# Editing a minibinder against a CdvA-like coiled-coil protein

The target is a CdvA-like coiled-coil domain-containing protein from a Candidatus Bathyarchaeota archaeon.

Target sequence: MASVDYKAILEEIRRGRAALEVLESVIPGYRGYKEREMRRETDRLVRNILYERLIRAKDAIRIAYFSIVERGLSNLYEGMNRLNAVMDRVSERVNHAEYGYAGFFDAIKVKEEALDRMLSFDANLLKVVQEVEDMGQKLMAAGSTEPATSIKERLDALMGSLRELETIFNERKNVILGLKGN

Starting design: MDLRLVIKIHEDLLEFFERLAHEAAHGPHPSRADERRYEAIVRRLERAIRAYRRELRRQERRDDD

In silico complex, binder last:
């Protein structure tokens, strides 16, 4: 898949109905709930893409952290340790989550509103995960050269994006639980 | 500075560079130069961790007295 501008695409999908088209365009093999036999495959595809991007961010953060240690910027150590811990926690939650596609055998009775919300949350989740990866890469590039105050600003921004990601992920869990038709 | 935090930081980095050294030796794009570089980093981190652990034990013995 060529490079995708998730921000522009996600601006188009805030109404929910376009979210399926976005997911189909950016996840190879994604079929959502269209074909019964593909639903477990879709859970795996979504999980793998999110996890792979988060792992890239984790690696970039560790390279930045090594640069910070080599420069002796010890006033950043507590912030970096907290960032690593949150990144690890979020990555493991993503890797072990169910995304709801495998349970869609009963989905004939699922209300369109709940399905639209699930698709919109998945698209938004992809957007925020991409932002986390981008911020991780920028932190890595900054770690060897930028002043400690600039690096701290980048750390704080990345922590903010991780908190946003946790919020979205928690809300998606509630949408999955609501697929019982209530 | 909290020595437990410093030790944890170095242990996290050690695990990471051990993985990079392994990938340089056995991954799809092997590089002997990268492997040697990462192994040198690993040895530096191991030495630092041992020194910090010795200092932590010294502090804990004073606290027990």
């Amino acid at each position: 898949m060529a490079s995708v501008d998730y921000k522009a695409i996600l601006e188009e999908i805030r109404r929910g109905r376009a979210a399926l088209e976005v997911l189909e365009s950016v996840i190879p093999g994604y079929r959502g709930y269209k074909e019964r036999e593909m639903r477990r495959e879709t859970d795996r595809l979504v999980r793998n893409i999110l996890y792979e991007r988060l792992i890239r961010a984790k690696d970039a953060i560790r390279i930045a952290y090594f640069s910070i240690v080599e420069r002796g910027l010890s006033n950043l150590y507590e912030g970096m340790n907290r960032l690593n811990a949150v990144m690890d926690r979020v990555s493991e939650r993503v890797n072990h989550a169910e995304y709801g596609y495998a349970g869609f055998f009963d989905a004939i009775k699922v209300k369109e509103e709940a399905l639209d919300r699930m698709l919109s949350f998945d698209a938004n989740l992809l957007k925020v995960v991409q932002e986390v990866e981008d911020m991780g890469q920028k932190l890595m590039a900054a770690g060897s050269t930028e002043p400690a105050t600039s690096i701290k600003e980048r750390l704080d921004a990345l922590m903010g994006s991780l908190r946003e990601l946790e919020t979205i992920f928690n809300e998606r869990k509630n949408v999955i639980l609501g697929l019982k038709g209530n | 500075m909290d020595l437990r935090l410093v030790i944890k930081i170095h242990e996290d980095l050690l695990e990471f560079f051990e993985r990079l050294a392994h990938e340089a030796a056995h991954g799809p794009h092997p590089s002997r130069a990268d492997e040697r570089r990462y192994e040198a980093i690993v040895r530096r981190l191991e030495r630092a961790i041992r020194a910090y652990r010795r200092e932590l034990r010294r502090q804990e013995r004073r606290d027990d007295d």

The starting design is a 65-residue minibinder that lies against a helical face of the target. On its first helix, L5 meets target Y77, E78 and N81, while I9 rests against Y65 and Y77. Further along, binder L13 covers target F66 and V69, F16 lies over D59, R62 and I63, and F17 touches F66. From the binder's second helix, I41 also reaches F66, and R44 forms a salt bridge with target E70.

Every structure here, and every gain, loss or tie, is computed rather than measured. Each step edits the parent, meaning the best design so far, and is compared with it.

## Step 1: R44A

Swapping in R44A is predicted to leave a far weaker binder. Alanine has neither the reach nor the positive charge that lets binder R44 pair with target E70. The variant has no reliable docked position, which suggests that this salt bridge helps locate the second helix. The parent stays.

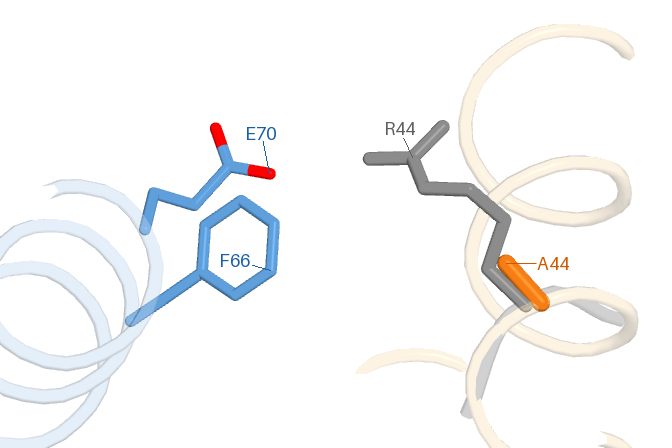
R44A overlaid on the parent's pose near target F66 and E70, with the old side chain gray, the new one orange and target residues blue. In every panel, a dashed line is a polar contact in that particular model; the text counts only contacts that most of the models share.

## Step 2: L13I

L13I seems to hurt predicted binding badly and is dropped. Binder L13, on the first helix, sits against target F66 and V69, but with isoleucine the model cannot place the binder convincingly. The two side chains are equally large and similarly hydrophobic, so shape may be the issue: isoleucine branches right beside the backbone.

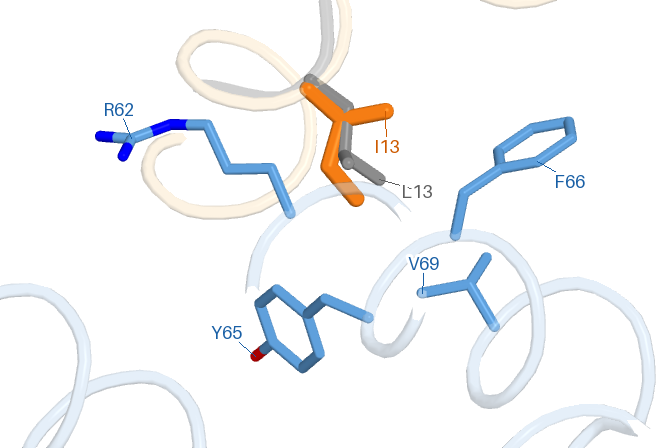
L13I overlaid on the parent's pose, with target R62, Y65, F66 and V69.

## Step 3: F17L

For the F17L variant, computed binding strength shrinks sharply. Binder F17 meets target F66 ring to ring. Leucine keeps the hydrophobic character but loses the broad aromatic surface, perhaps explaining why no dependable complex emerges. F17 is retained.

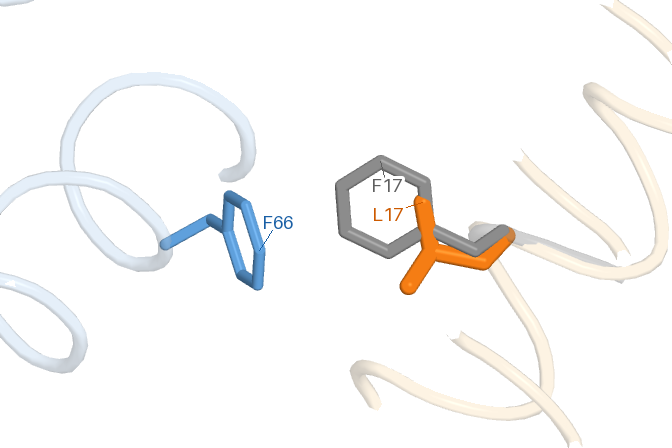
F17L overlaid on the parent's pose, with target F66.

## Step 4: M1I

The model predicts greatly improved binding for M1I. This residue lies in the loop at the binder's N terminus and only grazes target S74, both before and after the edit. Elsewhere, binder I9 loses its contact with target Y65. These contacts do not explain the gain. The M1I variant becomes the parent.

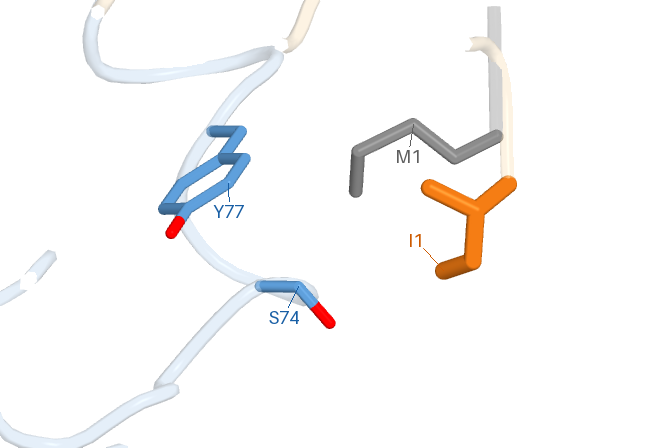
M1I with target S74 and Y77.

## Step 5: F17I

In simulations, the F17I variant is predicted to bind far less favorably than the parent and is discarded. The contact between binder F17 and target F66 gives way to an uncertain placement. Isoleucine, like leucine, is smaller and lacks a ring, so hydrophobicity alone appears insufficient here.

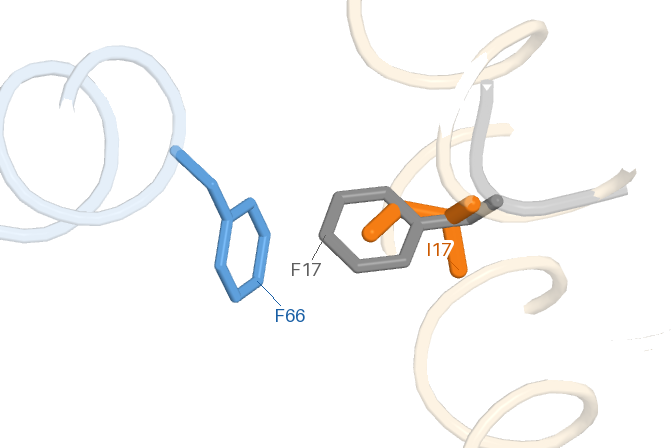
F17I overlaid on the parent's pose, with target F66.

## Step 6: D12H

Introducing D12H is expected to weaken binding greatly. Binder D12, on the first helix, just brushes target N84. Histidine replaces its negative charge with a stiff ring, and the binder no longer docks reliably. So light a contact says little about why. The parent is unchanged.

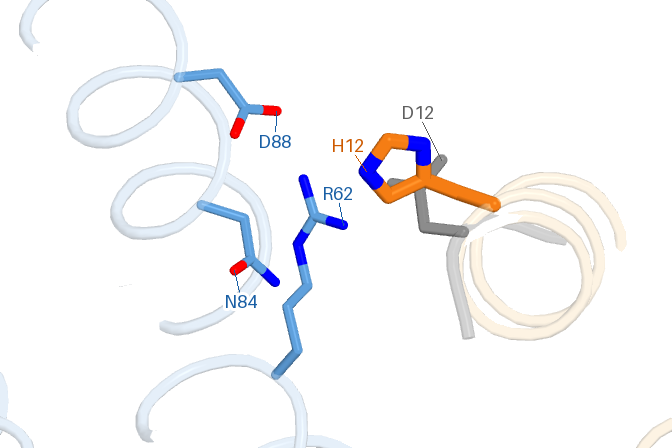
D12H with target R62, N84 and D88.

## Step 7: R19Y

R19Y appears very harmful to modelled binding. In the parent, R19 on the binder's first helix makes a salt bridge with target D59. Tyrosine can donate a hydrogen bond but offers no positive charge, which may be why the variant finds no settled position. R19 stays.

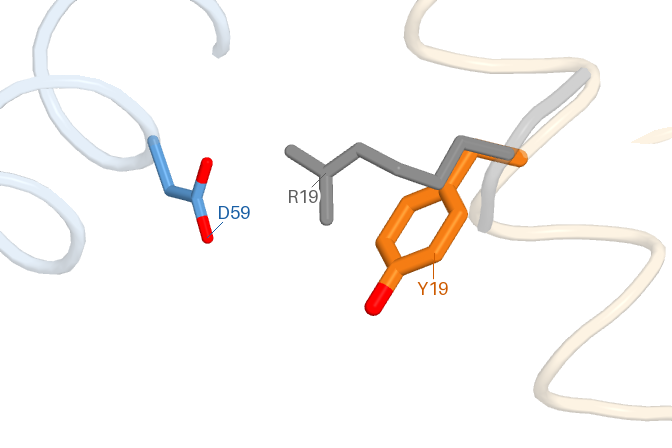
R19Y with target D59.

## Step 8: L13F

With L13F, predicted binding strength falls steeply. The phenylalanine touches target Y65, F66 and V69, just as leucine does in this parent, but the binder shifts. Binder F17 and L20 now reach target I63, and L45 settles against F66. Meanwhile, binder L5 loses target Y77, E78 and N81.

The larger ring seems to pry one end of the helix away, and the new contacts apparently do not compensate. L13 is kept.

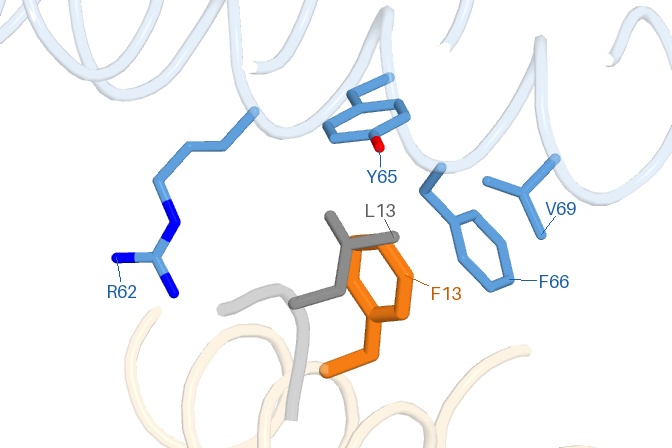
L13F with target R62, Y65, F66 and V69.

## Step 9: L45V

The prediction for L45V is impaired binding. Position 45, on the binder's second helix, skims target F66 with either side chain, so the contacts offer no clear cause. Valine is shorter and less suited to helices, and might support this region less well. The edit is not carried forward.

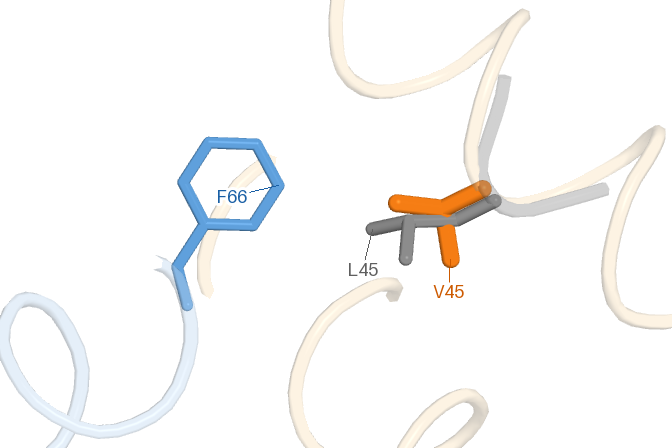
L45V with target F66.

## Step 10: R44N

The simulated R44N complex is much less favorable than the parent's, and its arrangement is uncertain. Asparagine is polar, but it is short and neutral, so it cannot reproduce the salt bridge from binder R44 to target E70. Polarity alone seems not to be enough, and the arginine remains.

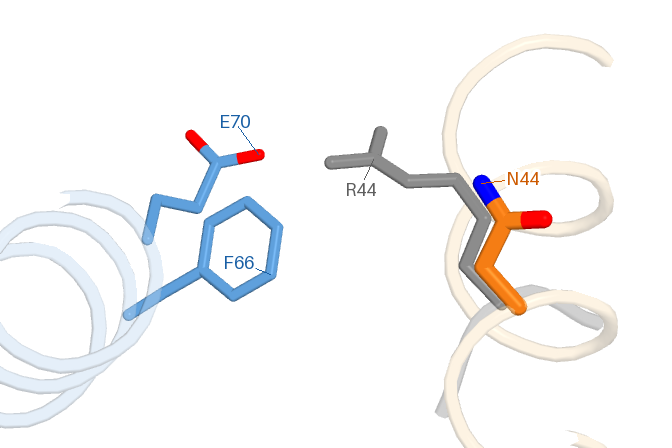
R44N overlaid on the parent's pose, with target F66 and E70.

## Step 11: H10V + F17V + I41L

Together, H10V + F17V + I41L are predicted to make a far weaker binder. In the parent, binder H10 rests on target V69, while F17 and I41 contact F66 from separate helices. The variant has no trustworthy pose. Losing the ring at position 17 fits the earlier results, but the effects of these edits cannot be separated. None is kept.

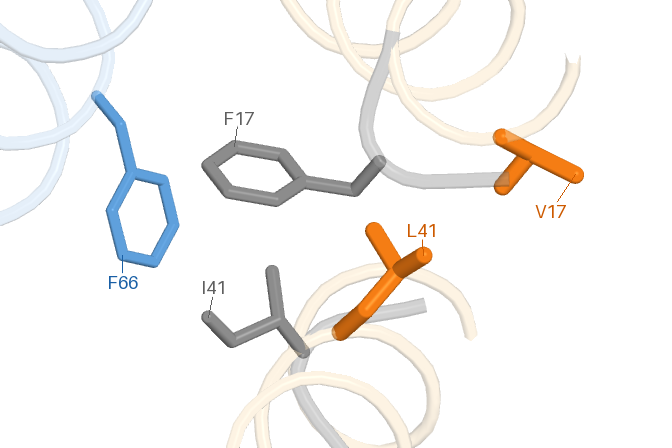
F17V + I41L overlaid on the parent's pose, with target F66.

## Step 12: R44F

R44F looks severely damaging to computed binding. Phenylalanine supplies bulk but no charge for target E70, and the docking becomes unreliable. Small, polar and aromatic replacements have now fared alike, pointing to the long, positive side chain of binder R44 as the useful feature. The parent stands.

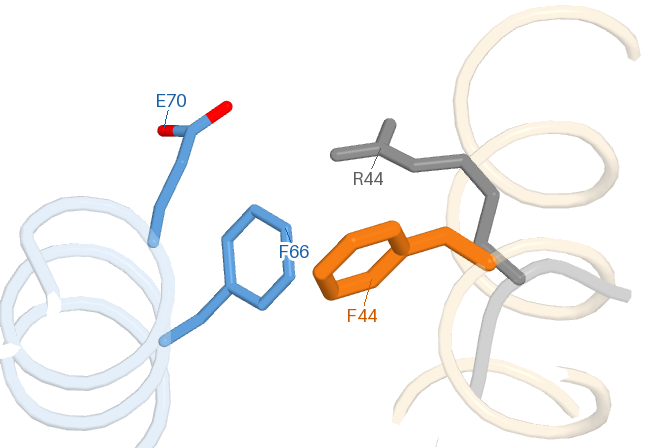
R44F with target F66 and E70.

## Step 13: H10F

For H10F, expected binding strength drops a long way. Binder H10 lies against target V69, which might seem to invite a more hydrophobic ring, yet the model finds no convincing fit. Phenylalanine may be too large, or histidine's polar nitrogens may matter. H10 is retained.

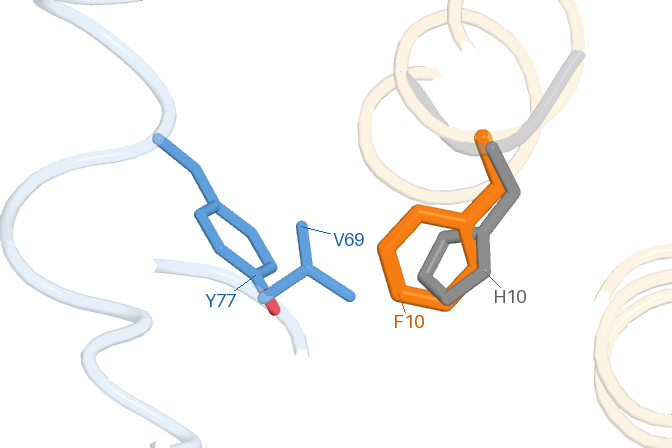
H10F overlaid on the parent's pose, with target V69 and Y77.

## Step 14: L5I + F16L + F17Y

The model predicts greatly impaired binding for L5I + F16L + F17Y. The edits span the binder's first helix, where L5 meets target Y77, E78 and N81, F16 covers D59, R62 and I63, and F17 touches F66. The variant cannot be placed with confidence. Altered branching, a lost ring or an added hydroxyl could each contribute, and the whole set is dropped.

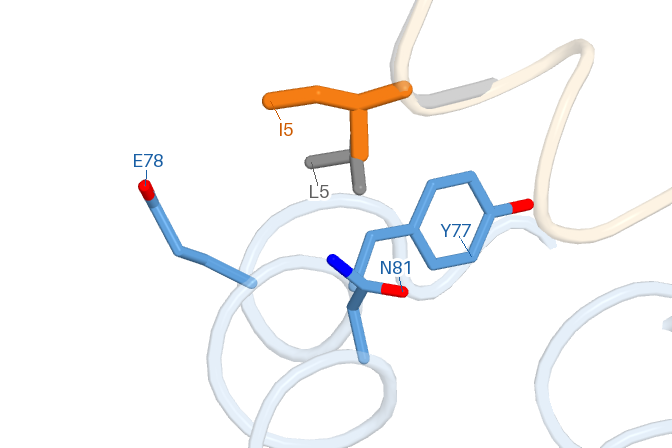
L5I overlaid on the parent's pose, with target Y77, E78 and N81.

## Step 15: V6A

In simulations, the V6A variant is predicted to bind more favorably than the parent. Position 6, on the binder's first helix, keeps its contact with target Y77 despite the smaller side chain. Binder H10 now reaches Y77 too, I1 sits more fully against target S74, and L13 gains target R62.

Alanine favors helices, and trimming the valine may also let this helix settle closer. The new parent carries M1I + V6A.

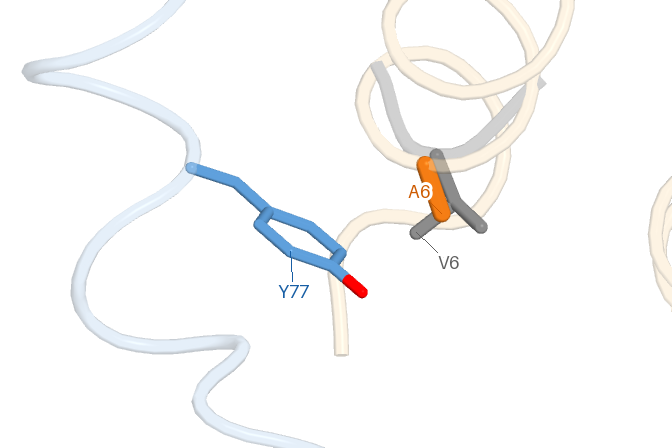
V6A with target Y77.

## Step 16: I1M + D12M + I41K

Swapping in I1M + D12M + I41K is predicted to give a stronger binder. The restored binder M1 still contacts target S74. Binder D12, which hydrogen-bonds to target N84 in this parent, becomes a methionine lying across R62, Y65 and N84. Binder K41 keeps the contact with target F66, plausibly through its hydrocarbon stem.

Flexible methionine may fit at position 12 where rigid histidine does not, but no edit here can take the credit alone. All are carried forward.

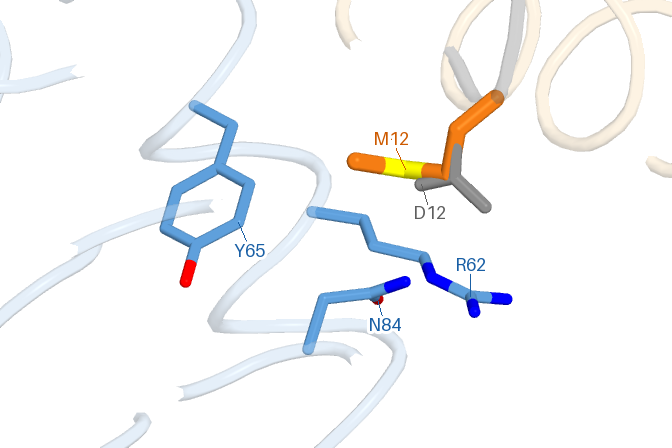
D12M with target R62, Y65 and N84.

## The resulting design

The best design overall differs from the start by V6A + D12M + I41K. It is predicted to bind far better than the starting design, with a confidently modelled interface.

Final sequence: MDLRLAIKIHEMLLEFFERLAHEAAHGPHPSRADERRYEAKVRRLERAIRAYRRELRRQERRDDD

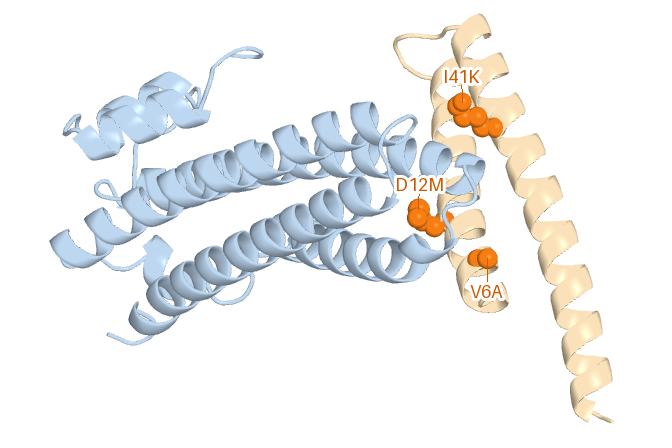
The whole final complex, with the target pale blue, the binder pale orange and side chains that differ from the start as orange spheres.

## What this target wants from a binder

The predictions favor nonpolar coverage of target F66 and V69, with closely matched shapes. At binder position 13 they prefer leucine to isoleucine or phenylalanine, at 17 phenylalanine to leucine or isoleucine, and at 45 leucine to valine.

Around target Y77, they favor a small alanine at binder position 6 and histidine over phenylalanine at 10. Binder L5 and I9 also cover this region, while F16 covers target D59, R62 and I63, though none is tested alone. M12 and K41 are supported only as part of a combined change. Isoleucine at position 1 helps predicted binding on its own, but the best design does without it.

Among charged positions, the clearest preference is binder R44 opposite target E70. R19 is also favored over tyrosine, although it ends up near the like-charged target R62. The predictions argue against removing these arginines, placing histidine at 12, or assuming that similar hydrophobic side chains are interchangeable.